# Antibody mutations at the surface of an acyl-CoA thioesterase

The target was an acyl-CoA thioesterase from Ignavibacteria, or possibly one domain of it. Its binding site ran along a helical stretch and onto neighbouring strands and loops, mixing hydrophobic patches with acidic side chains.

Target sequence: MDTELTSLTPFEMIIPVEQEHIDQLNHVGNLIYVKWIQEAAINHWMTCAEPHLTETIAFVIARHEIDYKYSAKLGDTVVVKTWVGKTRKHLFERYTTIYRQSDSRVFVEALSLWCPIDIKTLSPMRPTEELISNWSVE

The binder was an antibody Fv, which began as: VH: QVQLQQPGAELVKPGASVKLSCKASGYSLFGFIFNWVKQRPGQGLEWIGNIIPLYDILHYNEKFKNKATLTVDTSSSTAYMQLSSLTSDDSAVYYCANGSIPFKYWGQGTLVTVSA VL: DIVMTQAAPSVPVTPGESVSISCRSSKSLVNSSGINDLYWFLQRPGQSPQLLIYRASNRASGVPDRFSGSGSGTAFTLRISRVEAEDVGVYYCLQSYDLRLTFGAGTKLELK

Co-folded model of the target and the binder:
Amino acid sequence: MDTELTSLTPFEMIIPVEQEHIDQLNHVGNLIYVKWIQEAAINHWMTCAEPHLTETIAFVIARHEIDYKYSAKLGDTVVVKTWVGKTRKHLFERYTTIYRQSDSRVFVEALSLWCPIDIKTLSPMRPTEELISNWSVE
Amino acid sequence: QVQLQQPGAELVKPGASVKLSCKASGYSLFGFIFNWVKQRPGQGLEWIGNIIPLYDILHYNEKFKNKATLTVDTSSSTAYMQLSSLTSDDSAVYYCANGSIPFKYWGQGTLVTVSA
Amino acid sequence: DIVMTQAAPSVPVTPGESVSISCRSSKSLVNSSGINDLYWFLQRPGQSPQLLIYRASNRASGVPDRFSGSGSGTAFTLRISRVEAEDVGVYYCLQSYDLRLTFGAGTKLELK
């Protein structure tokens, strides 16, 4: 019997570092990490949420708090691991760690606050019980 | 309920560019991933790339990264793909597809013919 | 990129019979949340592709229950029970596991 909660299970993307990610200092640029944090969150939502949720609800970013711990470079393969946290009123916490696949060297740790919006009106919405129970740890 | 409207055909000259449109009706663009797909006559489907309008995030098939440019105009609910430096190899039907379940909705396709 | 292989380029079938169409990936399509990121499409002659199955086994809205998807990891099957004339066309699988999506080459379903 499968007891795993897919929406609460940490989600991972595996990304080889390529030349397009590299800045003039021969390391992954800081804005690339922001892109990866957002892509992981979006992919987690779009691939794991029930269709009735993704048809009516989108998330927009309200805040990123990012610690840049070490630099990734060409030839590295990174794992972007992301998982949900608690709800702060109408904002959903999300944590992300980006690390090297080969030795687990952490490059980035982040906390993001995401705001649910109604897709039809594009206005912030009050989270439903279903959204909180499946996409937040309380 | 969702409709994706594409022009039926475009006739273009080699070396030129063409900008293909895909107009969505029936809902907002912000919750969807827009995909573009190429199909040469008698051939299979080939994924070109996608755009996630809410976040302006783009992914391209490596084969098309220097051929195709994807954009969206949210005010008109229209996704665009520009194809540059056209050759006869670019003659094909081009589909757009989207939806909260990716590829749930498809346009009717635009036949691009590249001829001198 | 992940290679998607549909070994049979065509499959003949008699109306009313059942058929299975296979698709294999060069890499497991099970994401970290246990979901198989595999899709099945039908393209009927002269038409746009139509989504049949998402996430390996979920039937899209409006798709008859004679269509079913199964499999996990690297091996996937689309089953069509009691084939009808309208089921003629080319069937494609697609992986969405990677940021760069790839289609299989297609399997044409033909009536005998």
């Amino acid at each position: 019997m499968d007891t795993e909660l897919t929406s609460l299970t940490p989600f991972e993307m595996i990304i080889p570092v390529e030349q397009e990610h590299i800045d003039q200092l021969n390391h992954v640029g800081n804005l690339i990490y922001v892109k990866w944090i957002q892509e992981a969150a979006i992919n987690h939502w779009m691939t794991c949420a029930e269709p009735h949720l993704t048809e009516t609800i989108a998330f927009v970013i309200a805040r990123h708090e990012i610690d840049y711990k070490y630099s990734a470079k060409l030839g590295d393969t990174v794992v972007v691991k992301t998982w949900v946290g608690k709800t702060r009123k109408h904002l959903f916490e999300r944590y992300t760690t980006i690390y090297r696949q080969s030795d687990s060297r952490v490059f980035v740790e982040a906390l993001s606050l995401w705001c649910p919006i109604d897709i039809k009106t594009l206005s912030p919405m009050r989270p439903t019980e279903e959204l909180i129970s499946n996409w937040s740890v309380e | 309920q969702v409709q994706l409207q594409q022009p039926g055909a475009e006739l273009v000259k080699p070396g030129a560019s063409v900008k293909l449109s895909c107009k969505a009706s029936g809902y907002s663009l912000f919750g969807f991933i827009f995909n573009w797909v190429k199909q040469r006559p008698g051939q299979g489907l080939e994924w070109i790339g996608n755009i996630i309008p809410l976040y302006d995030i783009l992914h391209y098939n490596e084969k098309f990264k220097n051929k195709a440019t994807l954009t969206v105009d949210t005010s008109s609910s229209t996704a665009y793909m520009q194809l540059s430096s056209l050759t006869s190899d670019d003659s094909a039907v081009y589909y757009c597809a989207n939806g909260s379940i990716p590829f749930k909705y498809w346009g009717q396709g635009t036949l691009v013919t590249v001829s001198a | 990129d992940i290679v998607m292989t549909q070994a049979a380029p065509s499959v003949p079938v008699t109306p009313g019979e059942s058929v299975s169409i296979s698709c294999r990936s060069s890499k497991s399509l099970v994401n970290s949340s246990g979901i198989n990121d595999l899709y099945w499409f039908l393209q009927r002659p002269g038409q746009s592709p139509q989504l049949l199955i998402y996430r390996a086994s979920n039937r899209a809205s409006g798709v008859p229950d004679r269509f079913s998807g199964s499999g996990s990891g690297t091996a996937f099957t689309l089953r069509i029970s009691r084939v009808e004339a309208e089921d003629v066309g080319v069937y494609y699988c697609l992986q969405s596991y990677d940021l760069r999506l790839t289609f299989g080459a297609g399997t044409k379903l033909e009536l005998k």

All structures and outcomes here were computed predictions, not measurements. Numbering is sequential along each chain, rather than by an antibody scheme. Residues marked heavy or light belong to the antibody, and all others to the target.

Initially, the heavy chain met E39, I42, P51, E55, I119 and L122, while the light chain lay near F11 and T47. Each candidate was made from, and compared with, the best design so far, called the parent sequence.

## Heavy G31→F and I52→F

The short version for heavy G31→F (CDR-H1) with heavy I52→F (CDR-H2): likely better binding. Glycine had scarcely reached the target, whereas heavy F31 rested against A58, I119 and L122. Heavy F52 turned a glancing contact with I42 into steady packing. Heavy F32 also gained I119, while heavy S28 and F30 lost their contacts. Covering hydrophobic surface probably helped, though neither ring could be credited alone. Both mutations were carried forward.

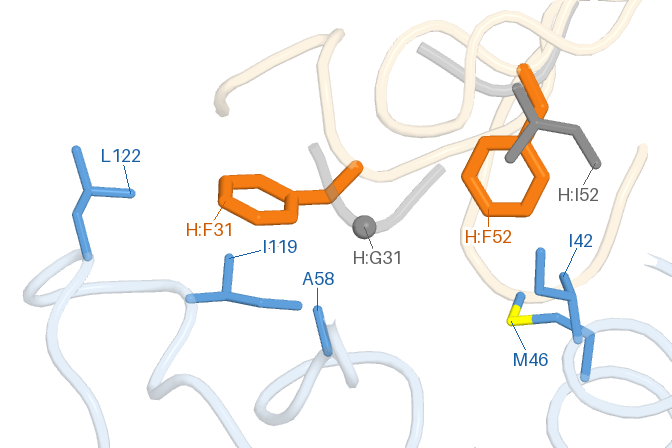
Heavy G31→F and I52→F near I42, A58, I119 and L122, with old side chains gray, new ones orange and target residues blue. In every panel, a dashed line is a polar contact in that particular model; the discussion ignores those that don't recur across predictions.

## Heavy I57→S and light Y54→K

Against the target, the candidate with heavy I57→S (CDR-H2) and light Y54→K (framework) was predicted to perform far worse than the parent sequence. Serine exchanged packing against E39 for a hydrogen bond to it, and lysine gave up the tyrosine's contact with P51. An exposed hydrogen bond competes with water, so it may have been poor payment for the lost packing.

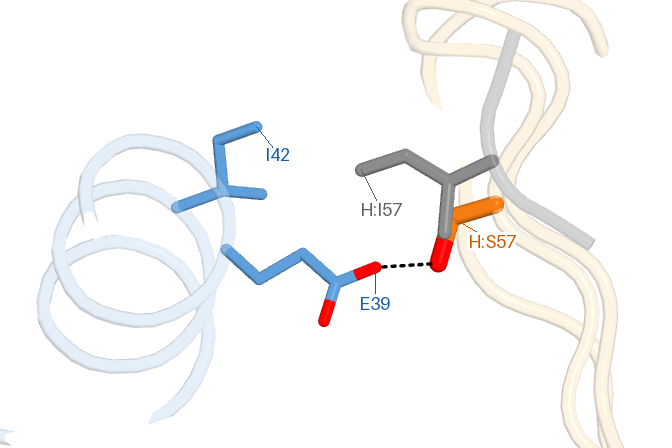
Heavy I57→S beside E39 and I42.

## Heavy H59→T, light N31→M and S32→F

When heavy H59→T (CDR-H2) was introduced with light N31→M and S32→F (CDR-L1), predicted binding declined sharply. Previously, heavy H59 had hydrogen-bonded to E39, light N31 had leaned on F11, and light S32 had bonded to the backbone of P10 and E12. The candidate could not be placed reliably on the target, leaving its contacts and the cause unknown.

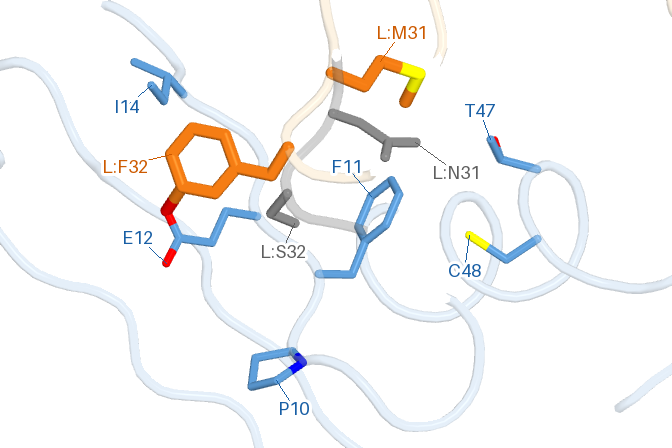
Light N31→M and S32→F near P10, F11, E12 and T47.

## Heavy Y55→M

With heavy Y55→M in CDR-H2, predicted affinity for the target decreased. Tyrosine had lain against I42 and hydrogen-bonded to the backbone of F59. Methionine packed against Q38, I42 and W114 but could not supply that bond. This lone mutation suggested that the tyrosine's polar anchor was worth more than extra hydrophobic contact.

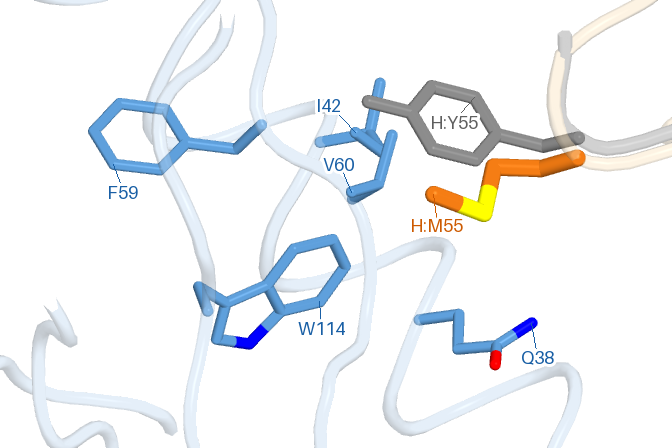
Heavy Y55→M among Q38, I42, F59 and W114.

## Heavy I101→L

Should heavy I101→L be made in CDR-H3, the prediction ran, recognition of the target would continue essentially unaltered. Both isomers rested on P51, which apparently accepted either branching pattern. The parent sequence kept its isoleucine.

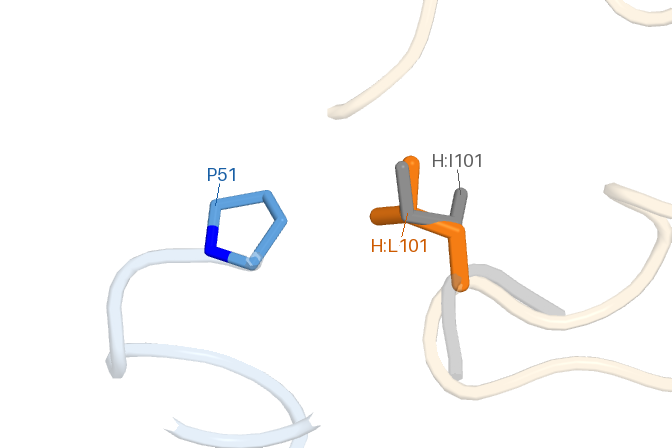
Heavy I101→L beside P51.

## Light S33→P

The short version for light S33→P in CDR-L1: likely better binding. Serine had only brushed the surface, while proline settled against T6, T9, F11 and C48, although neighbouring light S32 lost its packing with F11. The compact nonpolar ring probably suited this patch and may also have stiffened the loop. The mutation joined the parent sequence.

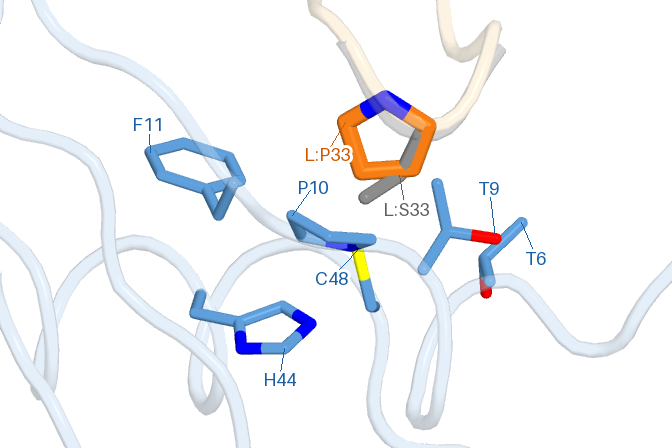
Light S33→P near T6, T9, F11 and C48.

## Heavy Y55→F and light R55→L

The candidate pairing heavy Y55→F with light R55→L (CDR-L2) was predicted to perform far worse than the parent sequence. Phenylalanine contacted I42 and W114 but lacked the hydroxyl for bonding to F59. Leucine still touched T47 but lost the arginine's hydrogen bonds to the backbone of M46 and T47. Both chains thus surrendered backbone anchors, a plausible reason for so large a drop.

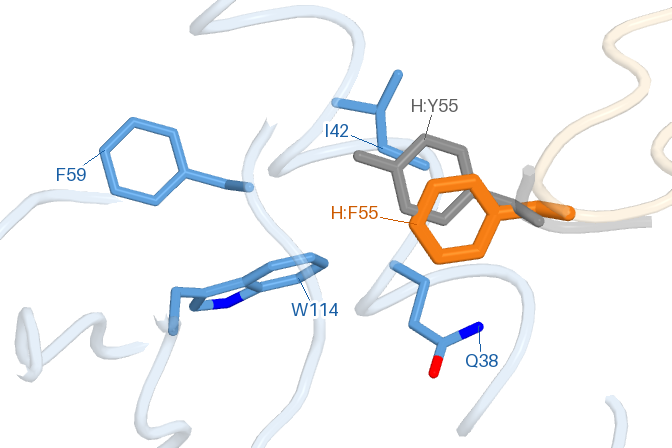
Heavy Y55→F near Q38, I42, F59 and W114.

## Heavy F32→R, light N31→V and R55→S

When heavy F32→R (CDR-H1) was introduced with light N31→V and R55→S, modelled binding declined. Heavy R32 merely grazed I119, where phenylalanine had packed, and light S55 lost the bonds to M46 and T47. Light V31 kept F11 and added a backbone-to-backbone hydrogen bond with E12, but the losses seemed to outweigh it.

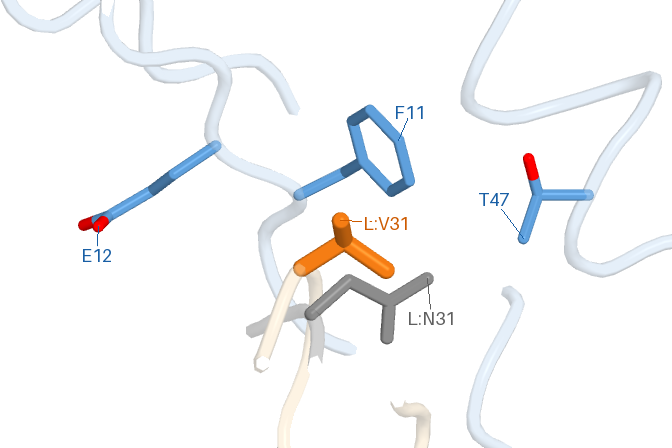
Light N31→V near F11, E12 and T47.

## Heavy F31→Y and I57→R

With heavy F31→Y and I57→R, predicted affinity decreased greatly. Tyrosine retained I119 and L122 but lost A58. Arginine kept the packing against E39, adding a salt bridge to it and a hydrogen bond to N43, while light R100 lost its salt bridge with E18. Burying polar groups may have been costly, but the contacts did not explain the size of the fall.

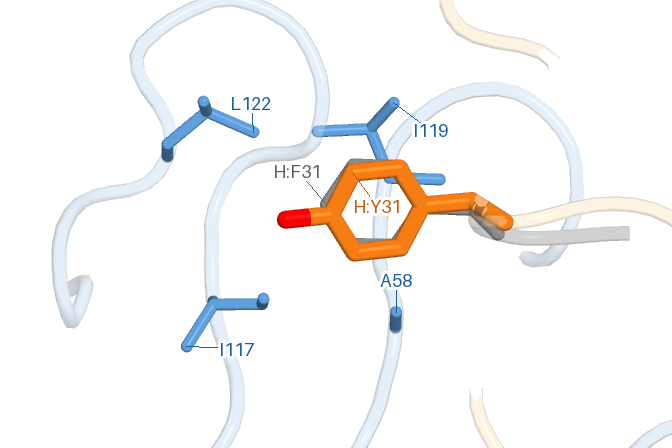
Heavy F31→Y near A58, I117, I119 and L122.

## Heavy F31→I and H59→L

Should heavy F31→I and H59→L be made, recognition was expected to deteriorate. Isoleucine reached only I119, leaving A58 and L122, and leucine could not replace the histidine's hydrogen bond to E39. The salt bridge from light R100 to E18 also disappeared. Any of these losses could have contributed.

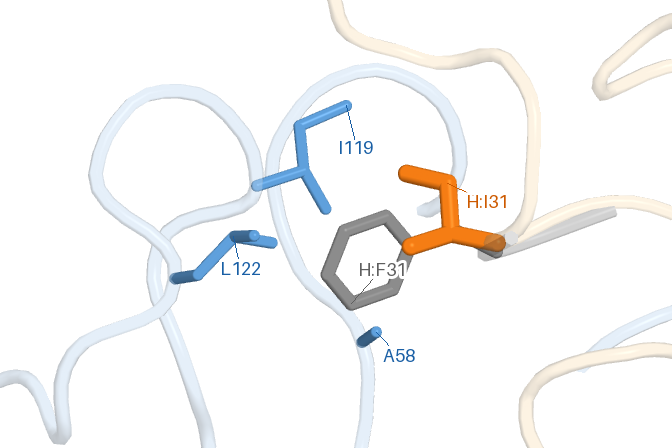
Heavy F31→I near A58, I119 and L122.

## Heavy Y55→F, light I35→F and L99→M

The short version for heavy Y55→F with light I35→F (CDR-L1) and L99→M (CDR-L3): likely worse binding. Heavy F55 packed against Q38, I42 and W114, again without bonding to F59. Light F35 kept T6 and C48 but lost T47, while light M99 reached I15, where leucine had made only marginal contacts nearby. The result fitted the earlier evidence favoring tyrosine at heavy 55.

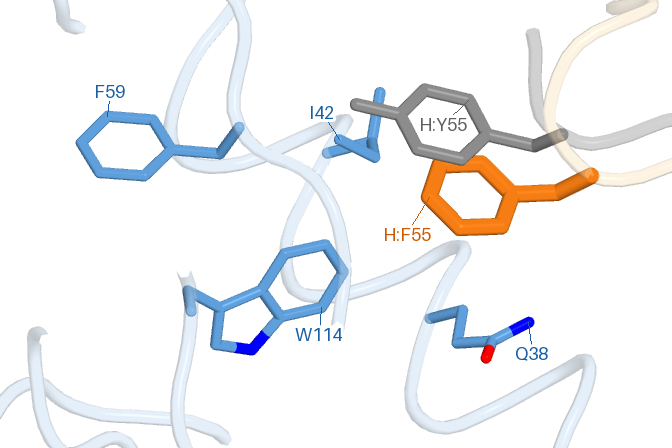
Heavy Y55→F beside Q38, I42, F59 and W114.

## Heavy F32→Y, I57→F and light Y54→W

Against the target, the candidate with heavy F32→Y, heavy I57→F and light Y54→W was predicted to outperform the parent sequence. Heavy Y32 traded I119 for packing against T54 and a hydrogen bond to its backbone. Heavy F57 spread beyond E39 onto Q38 and I42, and light W54 stayed on P51. Heavy S100 gained a hydrogen bond to E55, while light S32 lost its backbone bonds. Broader packing and new polar anchors probably helped, though no mutation was isolated. All three were kept.

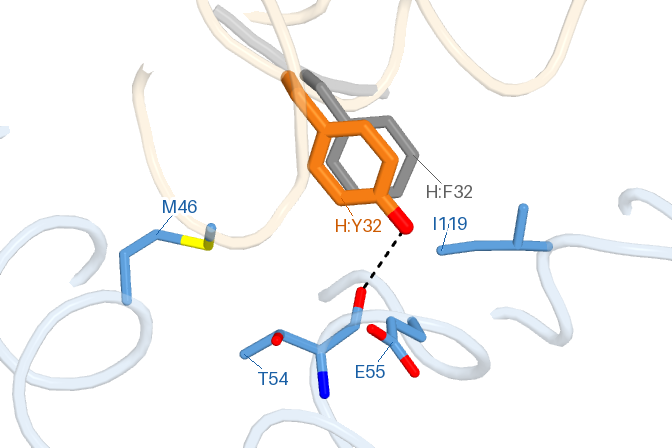
Heavy F32→Y near M46, T54, E55 and I119.

## Heavy F31→S, S100→G and light R55→E

When heavy F31→S, heavy S100→G (CDR-H3) and light R55→E were introduced, predicted binding declined steeply. No dependable bound arrangement emerged, so the new contacts were unknown. The mutations removed the ring covering A58, I119 and L122, the hydroxyl bonding to E55, and the arginine gripping M46 and T47, perhaps too much to lose at once.

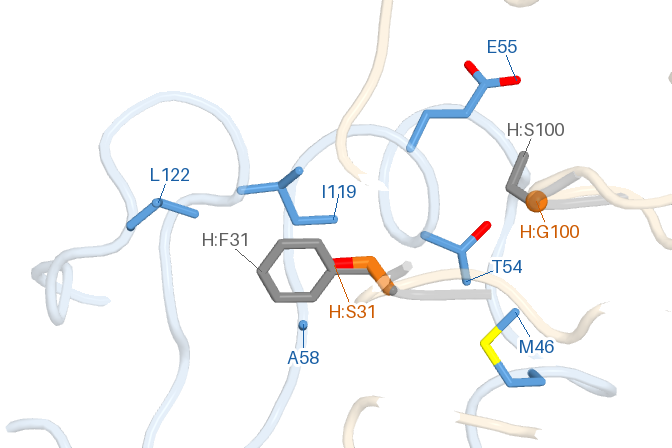
Heavy F31→S and S100→G, laid onto the parent sequence's pose, near E55, A58, I119 and L122.

## Heavy F30→I, light N31→H and S32→T

With heavy F30→I (CDR-H1) and light N31→H and S32→T, predicted affinity was maintained. Heavy 30 made no lasting contact in either form. Light H31 kept F11 and exchanged T47 for a hydrogen bond to the E12 backbone, and light T32 gained T9. Meanwhile, heavy Y32 lost its bond to T54 and heavy E62 approached the like-charged E18. Gains and losses may have cancelled, and the parent sequence stood.

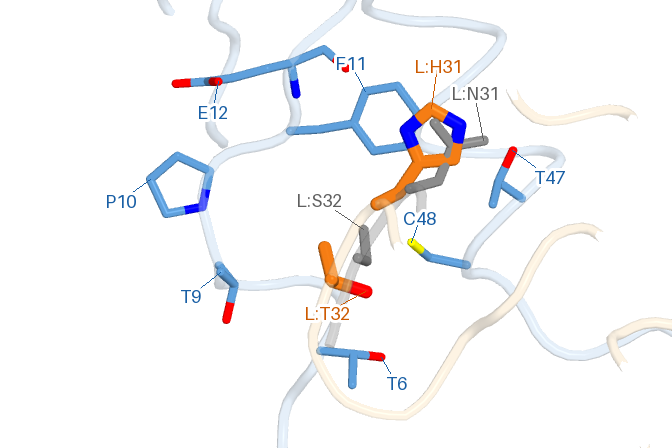
Light N31→H and S32→T near T9, F11, E12 and T47.

## Light N31→H

Should light N31→H be made alone, recognition was expected to stay about the same. Histidine lay against F11 and T47 just as asparagine had, suggesting that either polar side chain sufficed. Asparagine was retained.

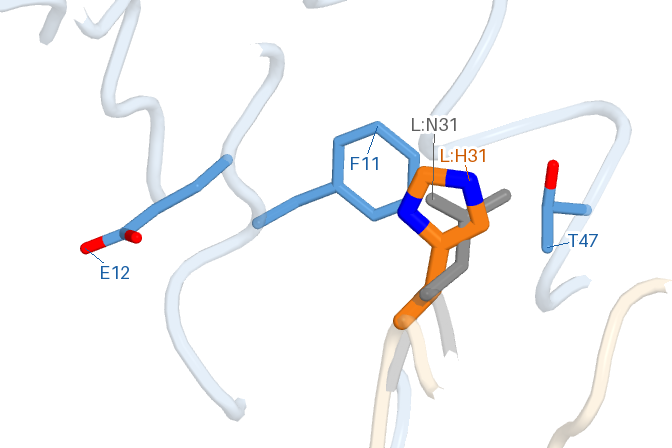
Light N31→H near F11, E12 and T47.

## Heavy L54→V and F57→G

The short version for heavy L54→V and F57→G, both in CDR-H2: likely worse binding. Valine lost the leucine's faint contact with A58, F59 and V60, and glycine abandoned Q38, E39 and I42. Light S32 regained its backbone bonds, but the candidate was still set aside. Losing the ring was plausibly the greater cost, although the mutations were not separated.

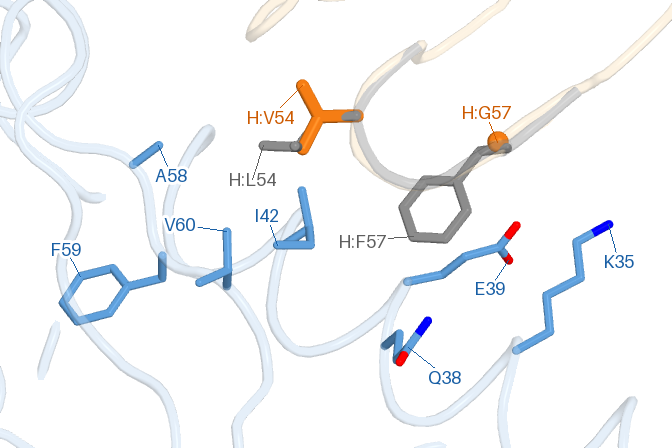
Heavy L54→V and F57→G near Q38, E39, I42 and V60.

## The resulting design

The best design carried heavy G31→F, F32→Y, I52→F and I57→F with light S33→P and Y54→W. It was predicted to bind far better than the starting antibody, through a confidently modelled interface.

Final sequence: VH: QVQLQQPGAELVKPGASVKLSCKASGYSLFFYIFNWVKQRPGQGLEWIGNIFPLYDFLHYNEKFKNKATLTVDTSSSTAYMQLSSLTSDDSAVYYCANGSIPFKYWGQGTLVTVSA VL: DIVMTQAAPSVPVTPGESVSISCRSSKSLVNSPGINDLYWFLQRPGQSPQLLIWRASNRASGVPDRFSGSGSGTAFTLRISRVEAEDVGVYYCLQSYDLRLTFGAGTKLELK

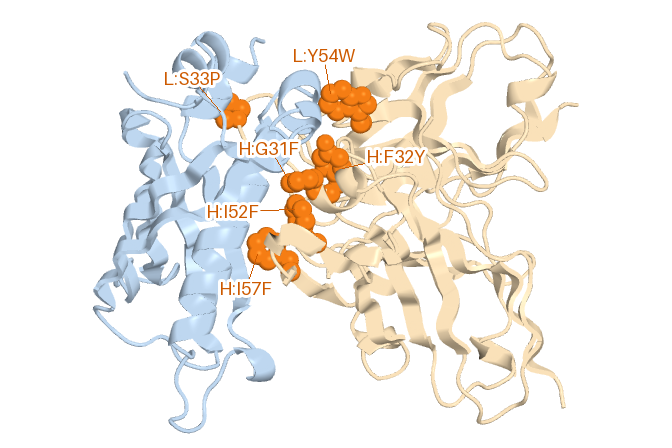
The final complex, with the target pale blue, the antibody pale orange and the side chains that differ from the start as orange spheres.

## What this target wants from a binder

The predictions favored aromatic rings over exposed nonpolar surface: phenylalanine at heavy 31 against A58, I119 and L122, phenylalanines at heavy 52 and 57 around I42, and tryptophan or tyrosine at light 54 against P51. Proline suited light 33, near T9.

They also favored side chains that hydrogen-bonded to the target's backbone: heavy Y55 to F59, heavy Y32 to T54, and light R55 to M46 and T47. Polar partners met the acidic residues, with heavy H59 at E39, heavy S100 and K104 at E55, and light R100 at E18. Heavy 101 accepted isoleucine or leucine, and light 31 asparagine or histidine.

The predictions argued against replacing heavy Y55 or light R55, removing the hydrogen-bonding side chain at heavy 59, and putting smaller or more polar residues at heavy 31 and 57. Only heavy 55 among these was tested alone, so the other cautions rest on combined mutations.